Shaping an antibody against a Striga cysteine proteinase inhibitor

The target is cysteine proteinase inhibitor 8 from the parasitic plant Striga asiatica, or possibly one domain of it. No experiment stands behind what follows: every structure and every effect on binding is computed.

Target sequence: MSCCGSSSSCSVGSSGRVPWKPILKPRDSKVVGFGKFAASEYSKTMASNNEYLDFKSVTQGATRQVGSRLYVWIEIRARDLGHGGSTDRWRMDLYEEGGEKYLTSATKINN

The site spans a face of beta strands, part of a helix, and the loop residues R17 and W20. The binder is an antibody Fv with two chains, VH and VL, numbered sequentially along each chain.

Starting design: VH: QVQLVESGPALVKPTQTLTLTCSFSGFSLSSDGYGDSWIRQPPGKALEWLALIENNDYKSYSSSLKTRLTISKDTSKSQVVLTMTNMDPVDTATYYCARLPKSFAIDDDDGDLWGRGTLVTVSS VL: QPVLTQPPSASGTPGQRVTISCSGSSSNSGRPLVSWYQQVPGTAPKLLIYGDSERPSGVPDRFSGSKSATSASLAISGLQSEDEADYYCAAKGPRYRQPIVFGGGTKLTVL

The two are predicted to dock like this:
């Protein structure tokens, strides 16, 4: 059950989930580091399919701290050097725990 | 109101190709946070994941079954289709389609969504 | 491909706490995210726990998940007769686009 309205003080419903906090400074070096990591991990995984992401910027995102784990989603701009070379928006989901980062999802955003 | 419904034959002969269709209603297929999977369960046995298709048409298959499986989607019909070749009696199972979050950590979605399953019997 | 091992059965009486284990043989290349599913006979599975320890909306807080370095546990406190079901752990590896793997399932009997 999601929180009603947009108030930051809205209590979590029956789930008790930790809310997402918007990233206010997408150009912060730590946030840029998440974007670079995500593009690099995608490229390593997809090299056999000739898919290489050249990271450009983070445009938006949010974080959520659950215990020792920081969940992150970010929207990045990146160029696929293997396929046409256009710059597209990508949704990247990852988490950081114990000083390590793990990419969990990467999706090209279609318009 | 949100539903996934599996459809396909209840009975298939050995060596035939099975085609299953998952029909979606009550929500948009454009969400980027989900993937559509097929999972099967032989009677009295464990769940086995078969295949996944993402909104960007990325496809993933069970490594042991990948030569027999093809997954596709038709967004205009709100359907996902699984084809499994060379059916054998050991493939007798209930087949489920499911819409699973691509990241278990992202948001307030109520978790997963499963169809009721369809029993496919492969008789020799 | 990782193998997830669960005990084939578990049992308890109403009001007790029952724990179901899920042991992975997964590589040390990362920490897989663990989910738990409940399947009442004759029905589709239902997600109980995701991200190792979080509950989706509508799942009672008497269901809890935890994870150590190589295994995960589902705990059911205040056991009730309607908890009689099959329980499956599932893992999706930390690397992008790794497949979902289910454990062998545990049949829970409420005595």
């Amino acid at each position: 059950m999601s929180c009603c309205g947009s108030s930051s003080s809205c209590s979590v419903g029956s789930s008790g989930r930790v809310p997402w906090k918007p990233i206010l400074k997408p150009r912060d070096s730590k946030v840029v580091g998440f974007g670079k990591f995500a593009a690099s991990e995608y490229s390593k995984t997809m090299a056999s399919n000739n898919e290489y992401l050249d990271f450009k910027s983070v445009t938006q995102g949010a974080t959520r701290q659950v215990g020792s784990r920081l969940y992150v989603w970010i929207e990045i701009r990146a160029r696929d050097l293997g396929h046409g070379g256009s710059t597209d928006r990508w949704r990247m989901d990852l988490y950081e725990e114990g000083g390590e980062k793990y990419l969990t999802s990467a999706t090209k955003i279609n318009n | 109101q949100v539903q996934l419904v599996e459809s396909g034959p209840a009975l298939v002969k050995p060596t035939q190709t099975l085609t299953l269709t998952c029909s979606f209603s009550g929500f948009s297929l454009s969400s980027d946070g989900y993937g559509d999977s097929w999972i099967r369960q032989p009677p009295g046995k464990a769940l086995e994941w078969l295949a996944l298709i993402e909104n960007n048409d990325y496809k993933s298959y069970s490594s042991s079954l990948k030569t027999r499986l093809t997954i596709s989607k038709d967004t205009s019909k709100s359907q996902v289709v699984l084809t499994m070749t060379n059916m054998d009696p050991v493939d007798t199972a209930t087949y489920y389609c499911a819409r699973l979050p691509k990241s278990f950590a992202i948001d307030d979605d109520d978790g997963d969504l499963w169809g009721r399953g369809t029993l496919v019997t492969v008789s020799s | 491909q990782p193998v997830l091992t669960q005990p084939p059965s578990a049992s308890g009486t109403p009001g007790q706490r029952v724990t179901i284990s899920c042991s992975g043989s997964s590589s040390n290349s990362g920490r897989p995210l663990v989910s738990w599913y409940q399947q009442v006979p004759g029905t589709a599975p239902k997600l109980l726990i995701y991200g190792d320890s979080e509950r989706p909306s509508g799942v009672p807080d008497r269901f809890s998940g935890s994870k150590s370095a190589t295994s995960a546990s589902l705990a059911i406190s205040g056991l009730q007769s309607e908890d009689e079901a099959d329980y499956y752990c599932a893992a999706k590896g930390p690397r992008y686009r790794q497949p979902i793997v289910f454990g062998g399932g545990t049949k829970l009997t409420v005595l």

Each mutant is compared with the parent sequence, the best design up to that point.

In the first mutant, VH I106L and D108S accompany VL R97N. I106 has no steady contact, D108 grazes target R17, and R97 rests on target M46. How does this mutant bind compared with the parent?

Result: It is predicted to bind more weakly. L106 only brushes target R64, while S108 and N97 hold nothing. The binder shifts, losing the hydrogen bond from VL Y50 to target R17, which may contribute.

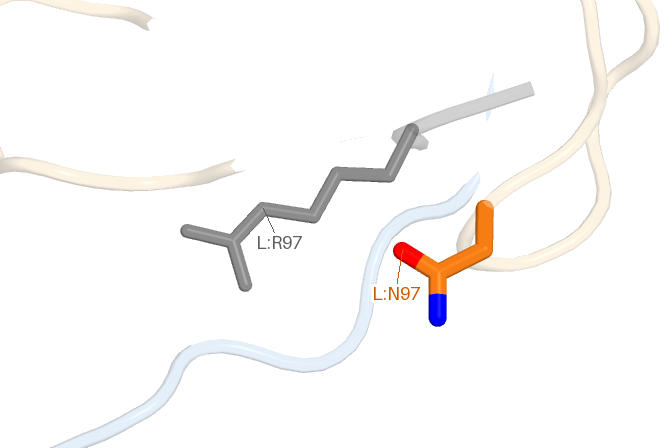
VL R97N, with no target residue near enough to draw; in close-ups, old side chains are gray, new ones orange and target residues blue. Only one of the repeated predictions is pictured each time, with dashes for its possible hydrogen bonds; the discussion ignores those that don't recur across predictions.

Now take VH I106K with VL S57Q and R97V. Of the old residues, only R97 has a steady contact, with target M46. Do these changes reduce binding?

Result: No, predicted binding holds about level, and the parent stays. In a shifted pose, K106 lies against target W73, Q57 hydrogen-bonds to target S15, and V97 grazes target T45. These gains may offset the lost contact.

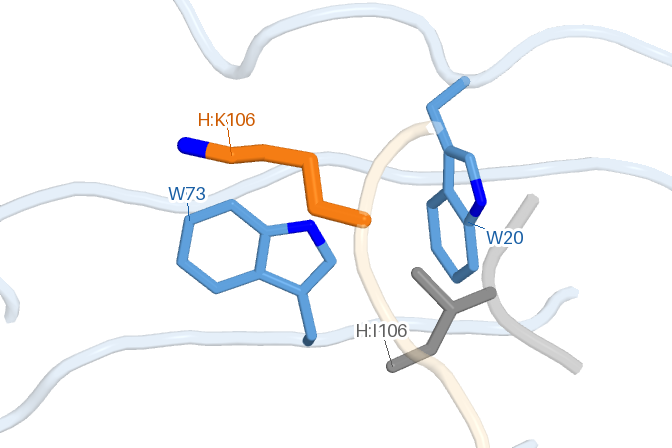
VH I106K with target W20 and W73.

VL L33 packs against target Y95, and VL E54 forms a salt bridge with target R64 while touching V66. Would you expect VL L33K and E54N, with VH I106P at a non-contacting position, to destabilise the complex?

Result: Yes, predicted binding is far worse, and no reliable pose emerges. Adding a positive charge and removing a negative one near target R64 and R69 could be responsible, as could proline constraining CDR-H3.

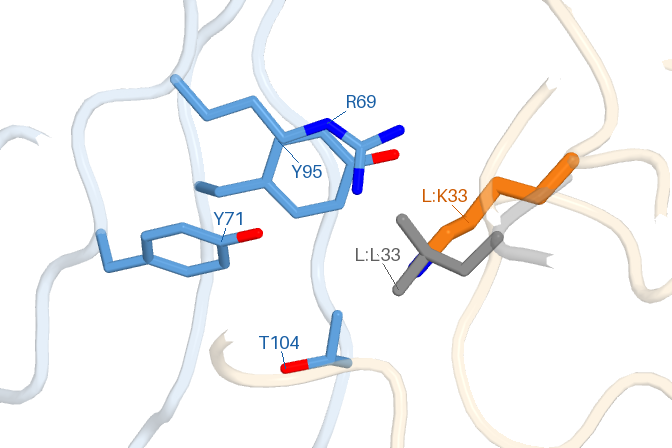
VL L33K with target R69, Y71, Y95 and T104.

Consider VL E54D, P56S and R95T. E54 pairs with target R64, while P56 and R95 skim target R17 and L103, respectively. Would the hold be compromised?

Result: Yes, it is predicted to loosen. T95 meets target T45, but S56 touches nothing and D54 loses the salt bridge. Aspartate keeps the charge but is one carbon shorter, probably too short here.

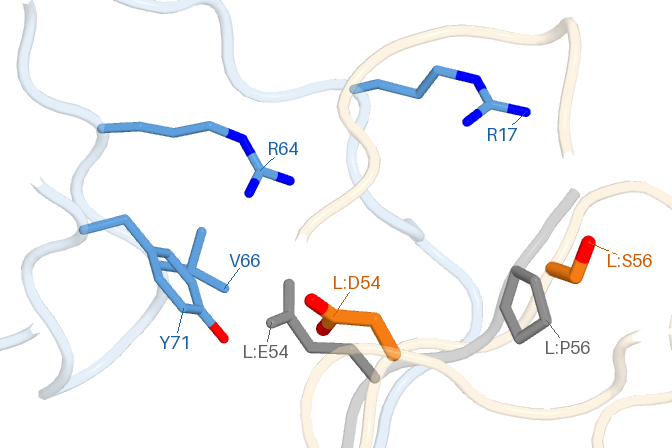
VL E54D and P56S with target R17, R64, V66 and Y71.

VH A105 and D107, in CDR-H3, lightly touch target W20, and VL L33 sits on target Y95. If built, would a mutant with VH A105W, VH D107Q and VL L33R beat the parent?

Result: Probably not; it is predicted to fall far short, with no dependable pose. Tryptophan may crowd the interface, and arginine may be repelled by target R69.

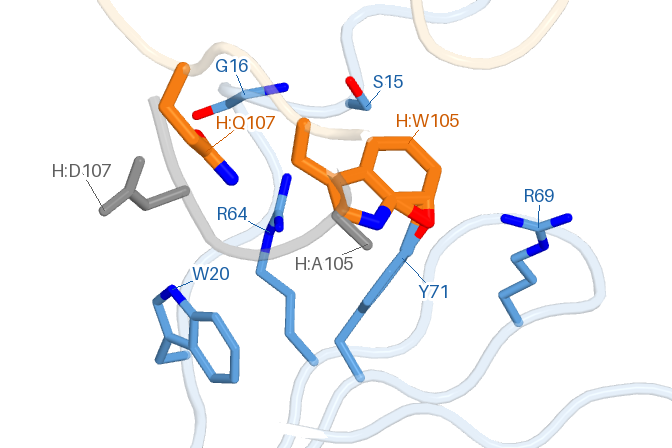
VH A105W and D107Q with target residues including W20, R64, R69 and Y71.

In CDR-L3, VL P94 touches target Y102, and Y96 nestles between helix and strand, hydrogen-bonding to the backbone of target L103 and A106. VH D107 grazes target W20. Would VL P94V and Y96F with VH D107E be a step backward?

Result: No, the prediction is a step forward, and all three changes enter the parent. V94 keeps its contact. F96 gives up the hydrogen bonds but packs against target Y42, T45 and L103 through A106, suggesting that the ring matters more than the hydroxyl. The longer E107 reaches target W20 and W73.

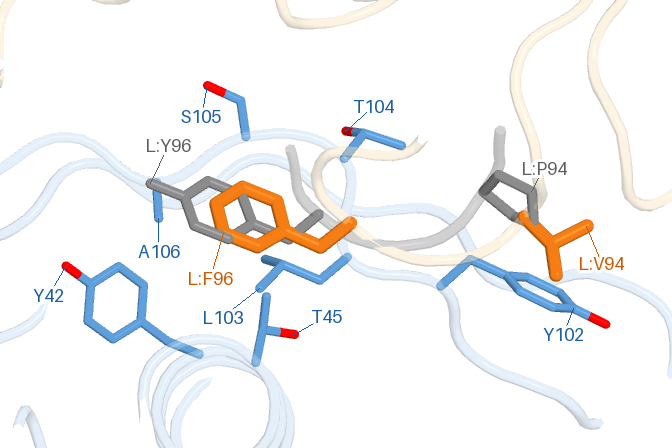
VL Y96F and P94V with target Y42, T45 and Y102 through A106.

Next come VH N56H, VH A105L and VL L33N. N56 has no steady contact, A105 now packs against target W20, and L33 against target Y95. How does binding compare?

Result: It is predicted to be much weaker. Yet H56 hydrogen-bonds to the backbone of target K108, L105 adds target D93, and N33 hydrogen-bonds to target R69 and Y95. VL G51 loses its backbone bond to target R69, but the contacts hardly explain so large a drop.

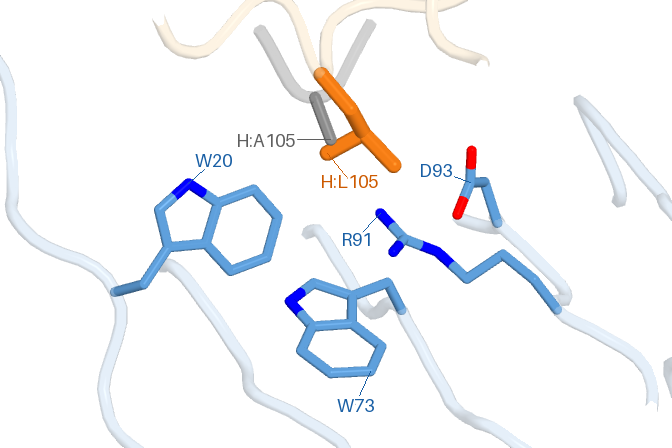
VH A105L with target W20, W73, R91 and D93.

VH D32 touches target T107, VH E107 lies on target W20 and W73, and VL L33 on target Y95. Do VH D32N, VH E107K and VL L33E reduce binding?

Result: Yes, in the prediction they do. N32 and E33 gain hydrogen bonds to target T107 and Y71, respectively, but K107 leaves the tryptophans and VL G51 again lets go of target R69. The losses apparently outweigh the gains.

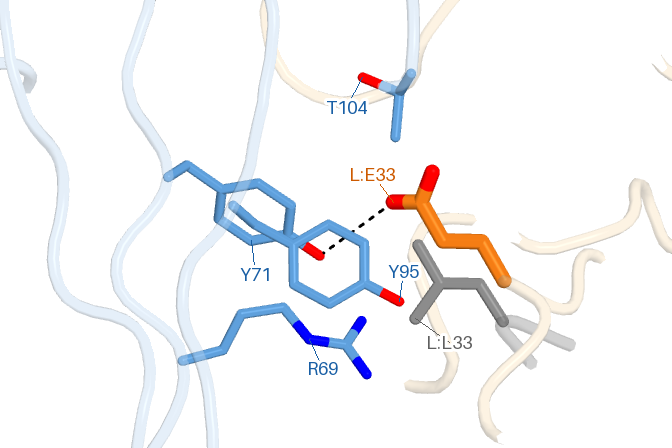
VL L33E with target R69, Y71, Y95 and T104.

VL F96 sits between the target's helix and strand, VL L33 touches target Y95, and VH N56 is free. Would VL F96L and L33R with VH N56S destabilise the complex?

Result: Yes, a large loss is predicted, and no pose is trustworthy. Leucine lacks the ring's broad surface, though the positive charge at VL 33 is equally suspect.

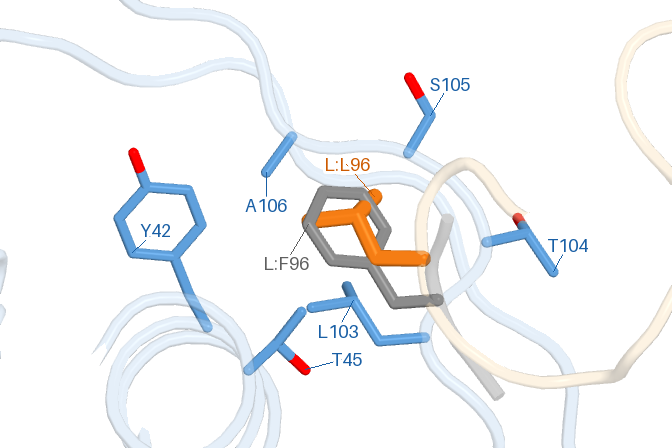
VL F96L with target Y42, T45 and L103 through A106.

VH K102 hydrogen-bonds to target T107, while VH G35 and VL K92 make no steady contact. Would VH K102S, VH G35N and VL K92R compromise the hold?

Result: Unlikely; it is predicted to tighten, and this mutant becomes the parent. S102 only skims target T104 and S105, and N35 and R92 stay clear. VL L33 gains contact with target R69, but the cause is unclear; the loops may settle better.

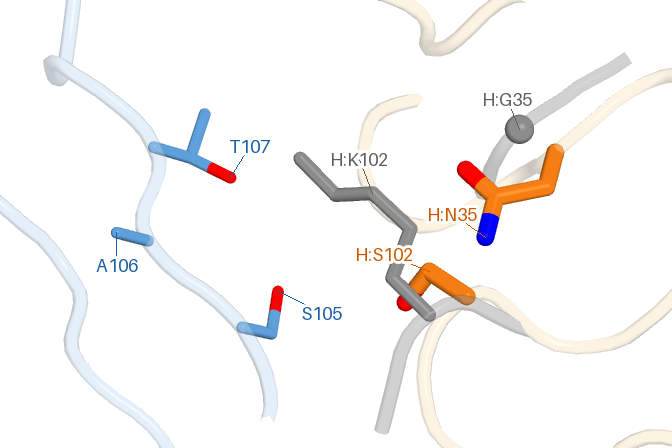
VH K102S and G35N with target S105, A106 and T107.

VH I106 now packs against target W20 and D93, while VH E54 and D108 brush target A106 and R17, respectively. Would a mutant with VH E54F, I106H and D108Q outdo the parent?

Result: Probably not; its predicted binding is far poorer. F54 and Q108 have no steady partner, and H106 merely grazes target W20. The pose shifts, pulling VH Y58 off target M46. Lost packing and two fewer negative charges facing an arginine-rich site may both contribute.

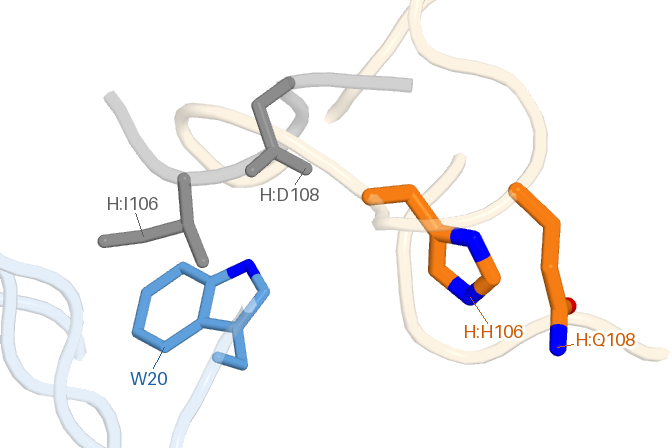
VH I106H and D108Q with target W20.

VH N56 skims target A106 and T107, while VH F104 and D110 have no steady contact. Would VH N56S, F104T and D110Y set the binder back?

Result: No, it is predicted to advance, and all three are kept. S56 is free and Y110 grazes target R17. VH T104 packs against target Y71 and hydrogen-bonds to the target's own T104. Beside it, VH A105 gains packing on target W20 and W73 and a backbone bond to R91. The smaller threonine plausibly lets CDR-H3 seat more closely.

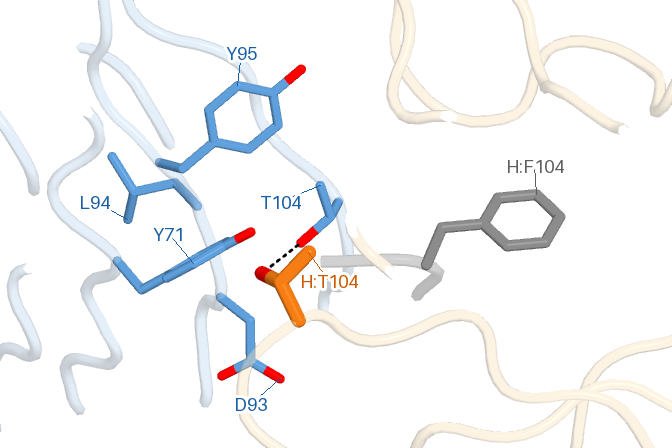
VH F104T with target Y71, D93, L94, Y95 and T104.

VH Y58 touches target M46, VH S103 hydrogen-bonds to target D93, and VL R97 lies along target T45 and M46. How would VH Y58V and S103R with VL R97S compare with the parent?

Result: Predicted binding is much weaker. R103 forms a salt bridge with target D93 but approaches the like-charged R91. V58 moves to target T107 and S97 loses contact. The pose shifts and VH T104 loses its hydrogen bond, so one new ion pair seems poor compensation.

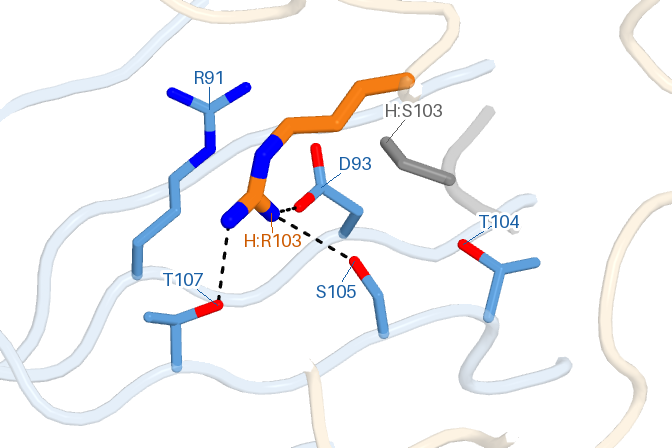
VH S103R with target R91, D93, T104, S105 and T107.

VH A105 fits against target W20, W73 and D93, VL Y50 hydrogen-bonds to target R17, and VL F96 lies between helix and strand. Do VH A105E, VL Y50D and VL F96V reduce binding?

Result: Yes, sharply, by prediction. E105 trades its packing for salt bridges to target R17 and R64, D50 holds nothing, and V96 loses target T45 and T104. In the shifted pose, VH S103 and T104 lose their hydrogen bonds. Fit probably matters more here than added charge pairs.

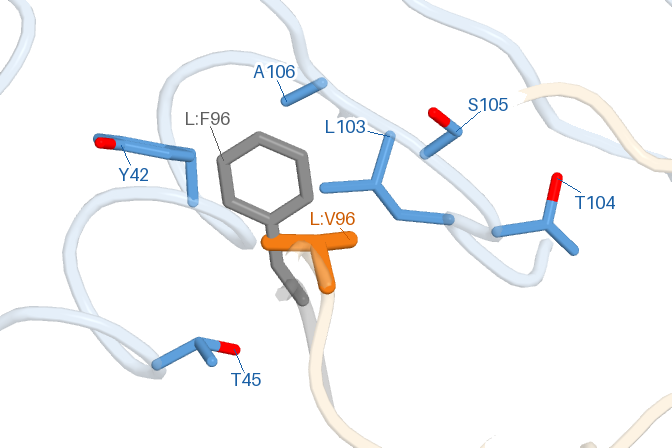
VL F96V with target Y42, T45 and L103 through A106.

In CDR-L2, VL G51 and D52 grip target R69 through a backbone hydrogen bond and a salt bridge. VH S102 brushes target T104. Would VL G51D and D52V with VH S102D destabilise the complex?

Result: Yes, severely, according to the prediction. D102 changes little, D51's backbone bonds to target Y71 instead, and V52 scarcely meets target R69. Moving the acid by one position apparently cannot preserve that grip.

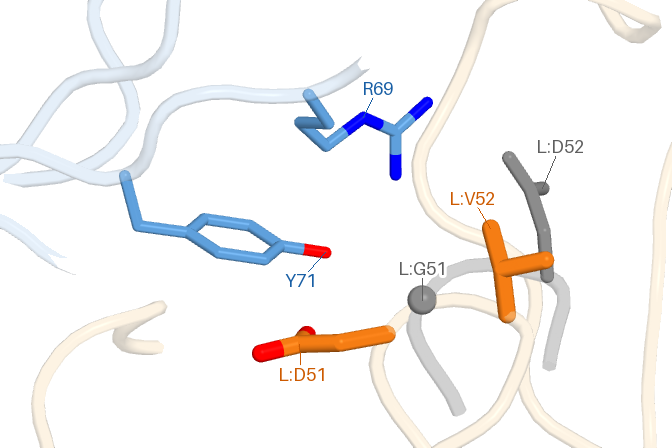
VL G51D and D52V with target R69 and Y71.

VH S102 and VL S29 skim target T104 and Y102, respectively, while VL L33 packs against target R69 and Y95. Would VH S102Y, VL S29N and VL L33E compromise the hold?

Result: Yes, it is predicted to weaken greatly. Y102 packs against target S105, N29 remains peripheral, and E33 gains a salt bridge to target R69 and a hydrogen bond to Y71. The contacts do not explain the loss, though partly burying a charge may be costly.

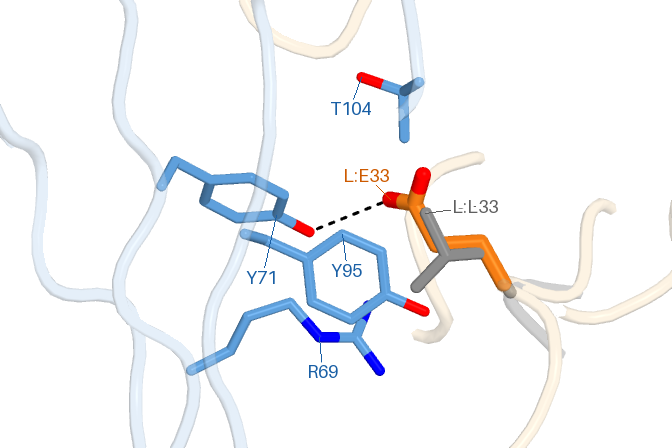
VL L33E with target R69, Y71, Y95 and T104.

The best design carries VH G35N, N56S, K102S, F104T, D107E and D110Y, with VL K92R, P94V and Y96F. It is predicted to bind far better than the start, with a confidently modelled interface.

Final design: VH: QVQLVESGPALVKPTQTLTLTCSFSGFSLSSDGYNDSWIRQPPGKALEWLALIENSDYKSYSSSLKTRLTISKDTSKSQVVLTMTNMDPVDTATYYCARLPSSTAIEDDYGDLWGRGTLVTVSS VL: QPVLTQPPSASGTPGQRVTISCSGSSSNSGRPLVSWYQQVPGTAPKLLIYGDSERPSGVPDRFSGSKSATSASLAISGLQSEDEADYYCAARGVRFRQPIVFGGGTKLTVL

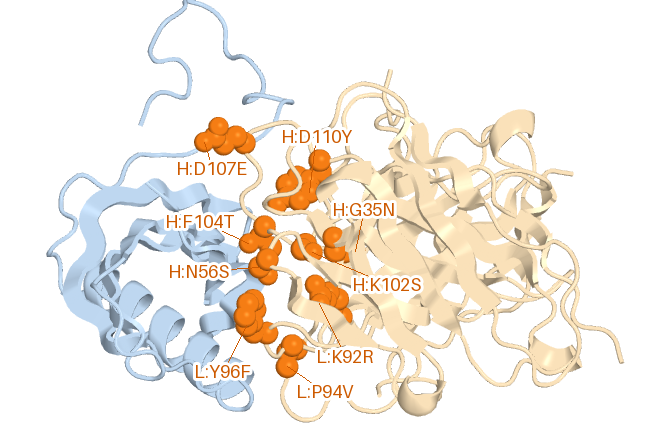
The final complex, with the target pale blue, the binder pale orange and the changed side chains as orange spheres.

What does this target want? Changes came in groups, so single-position preferences are inferences. The predictions favor compact residues at VH 102 to 105: serine, serine, threonine and alanine, with the latter three meeting target D93, T104 and the tryptophans W20 and W73. They favor an aromatic ring at VL 96 between helix and strand, supported by VL V94 on target Y102 and by VH Y58 and VL R97 on target M46. Target arginines are best met by VL Y50 at R17, VL G51 and D52 at R69, and the full reach of VL E54 at R64, with hydrophobic VL L33 against target Y95.

The predictions discourage polar or charged residues at VL 33, anything larger than alanine at VH 105, smaller aliphatic residues at VL 96, and new salt bridges bought at the expense of fit.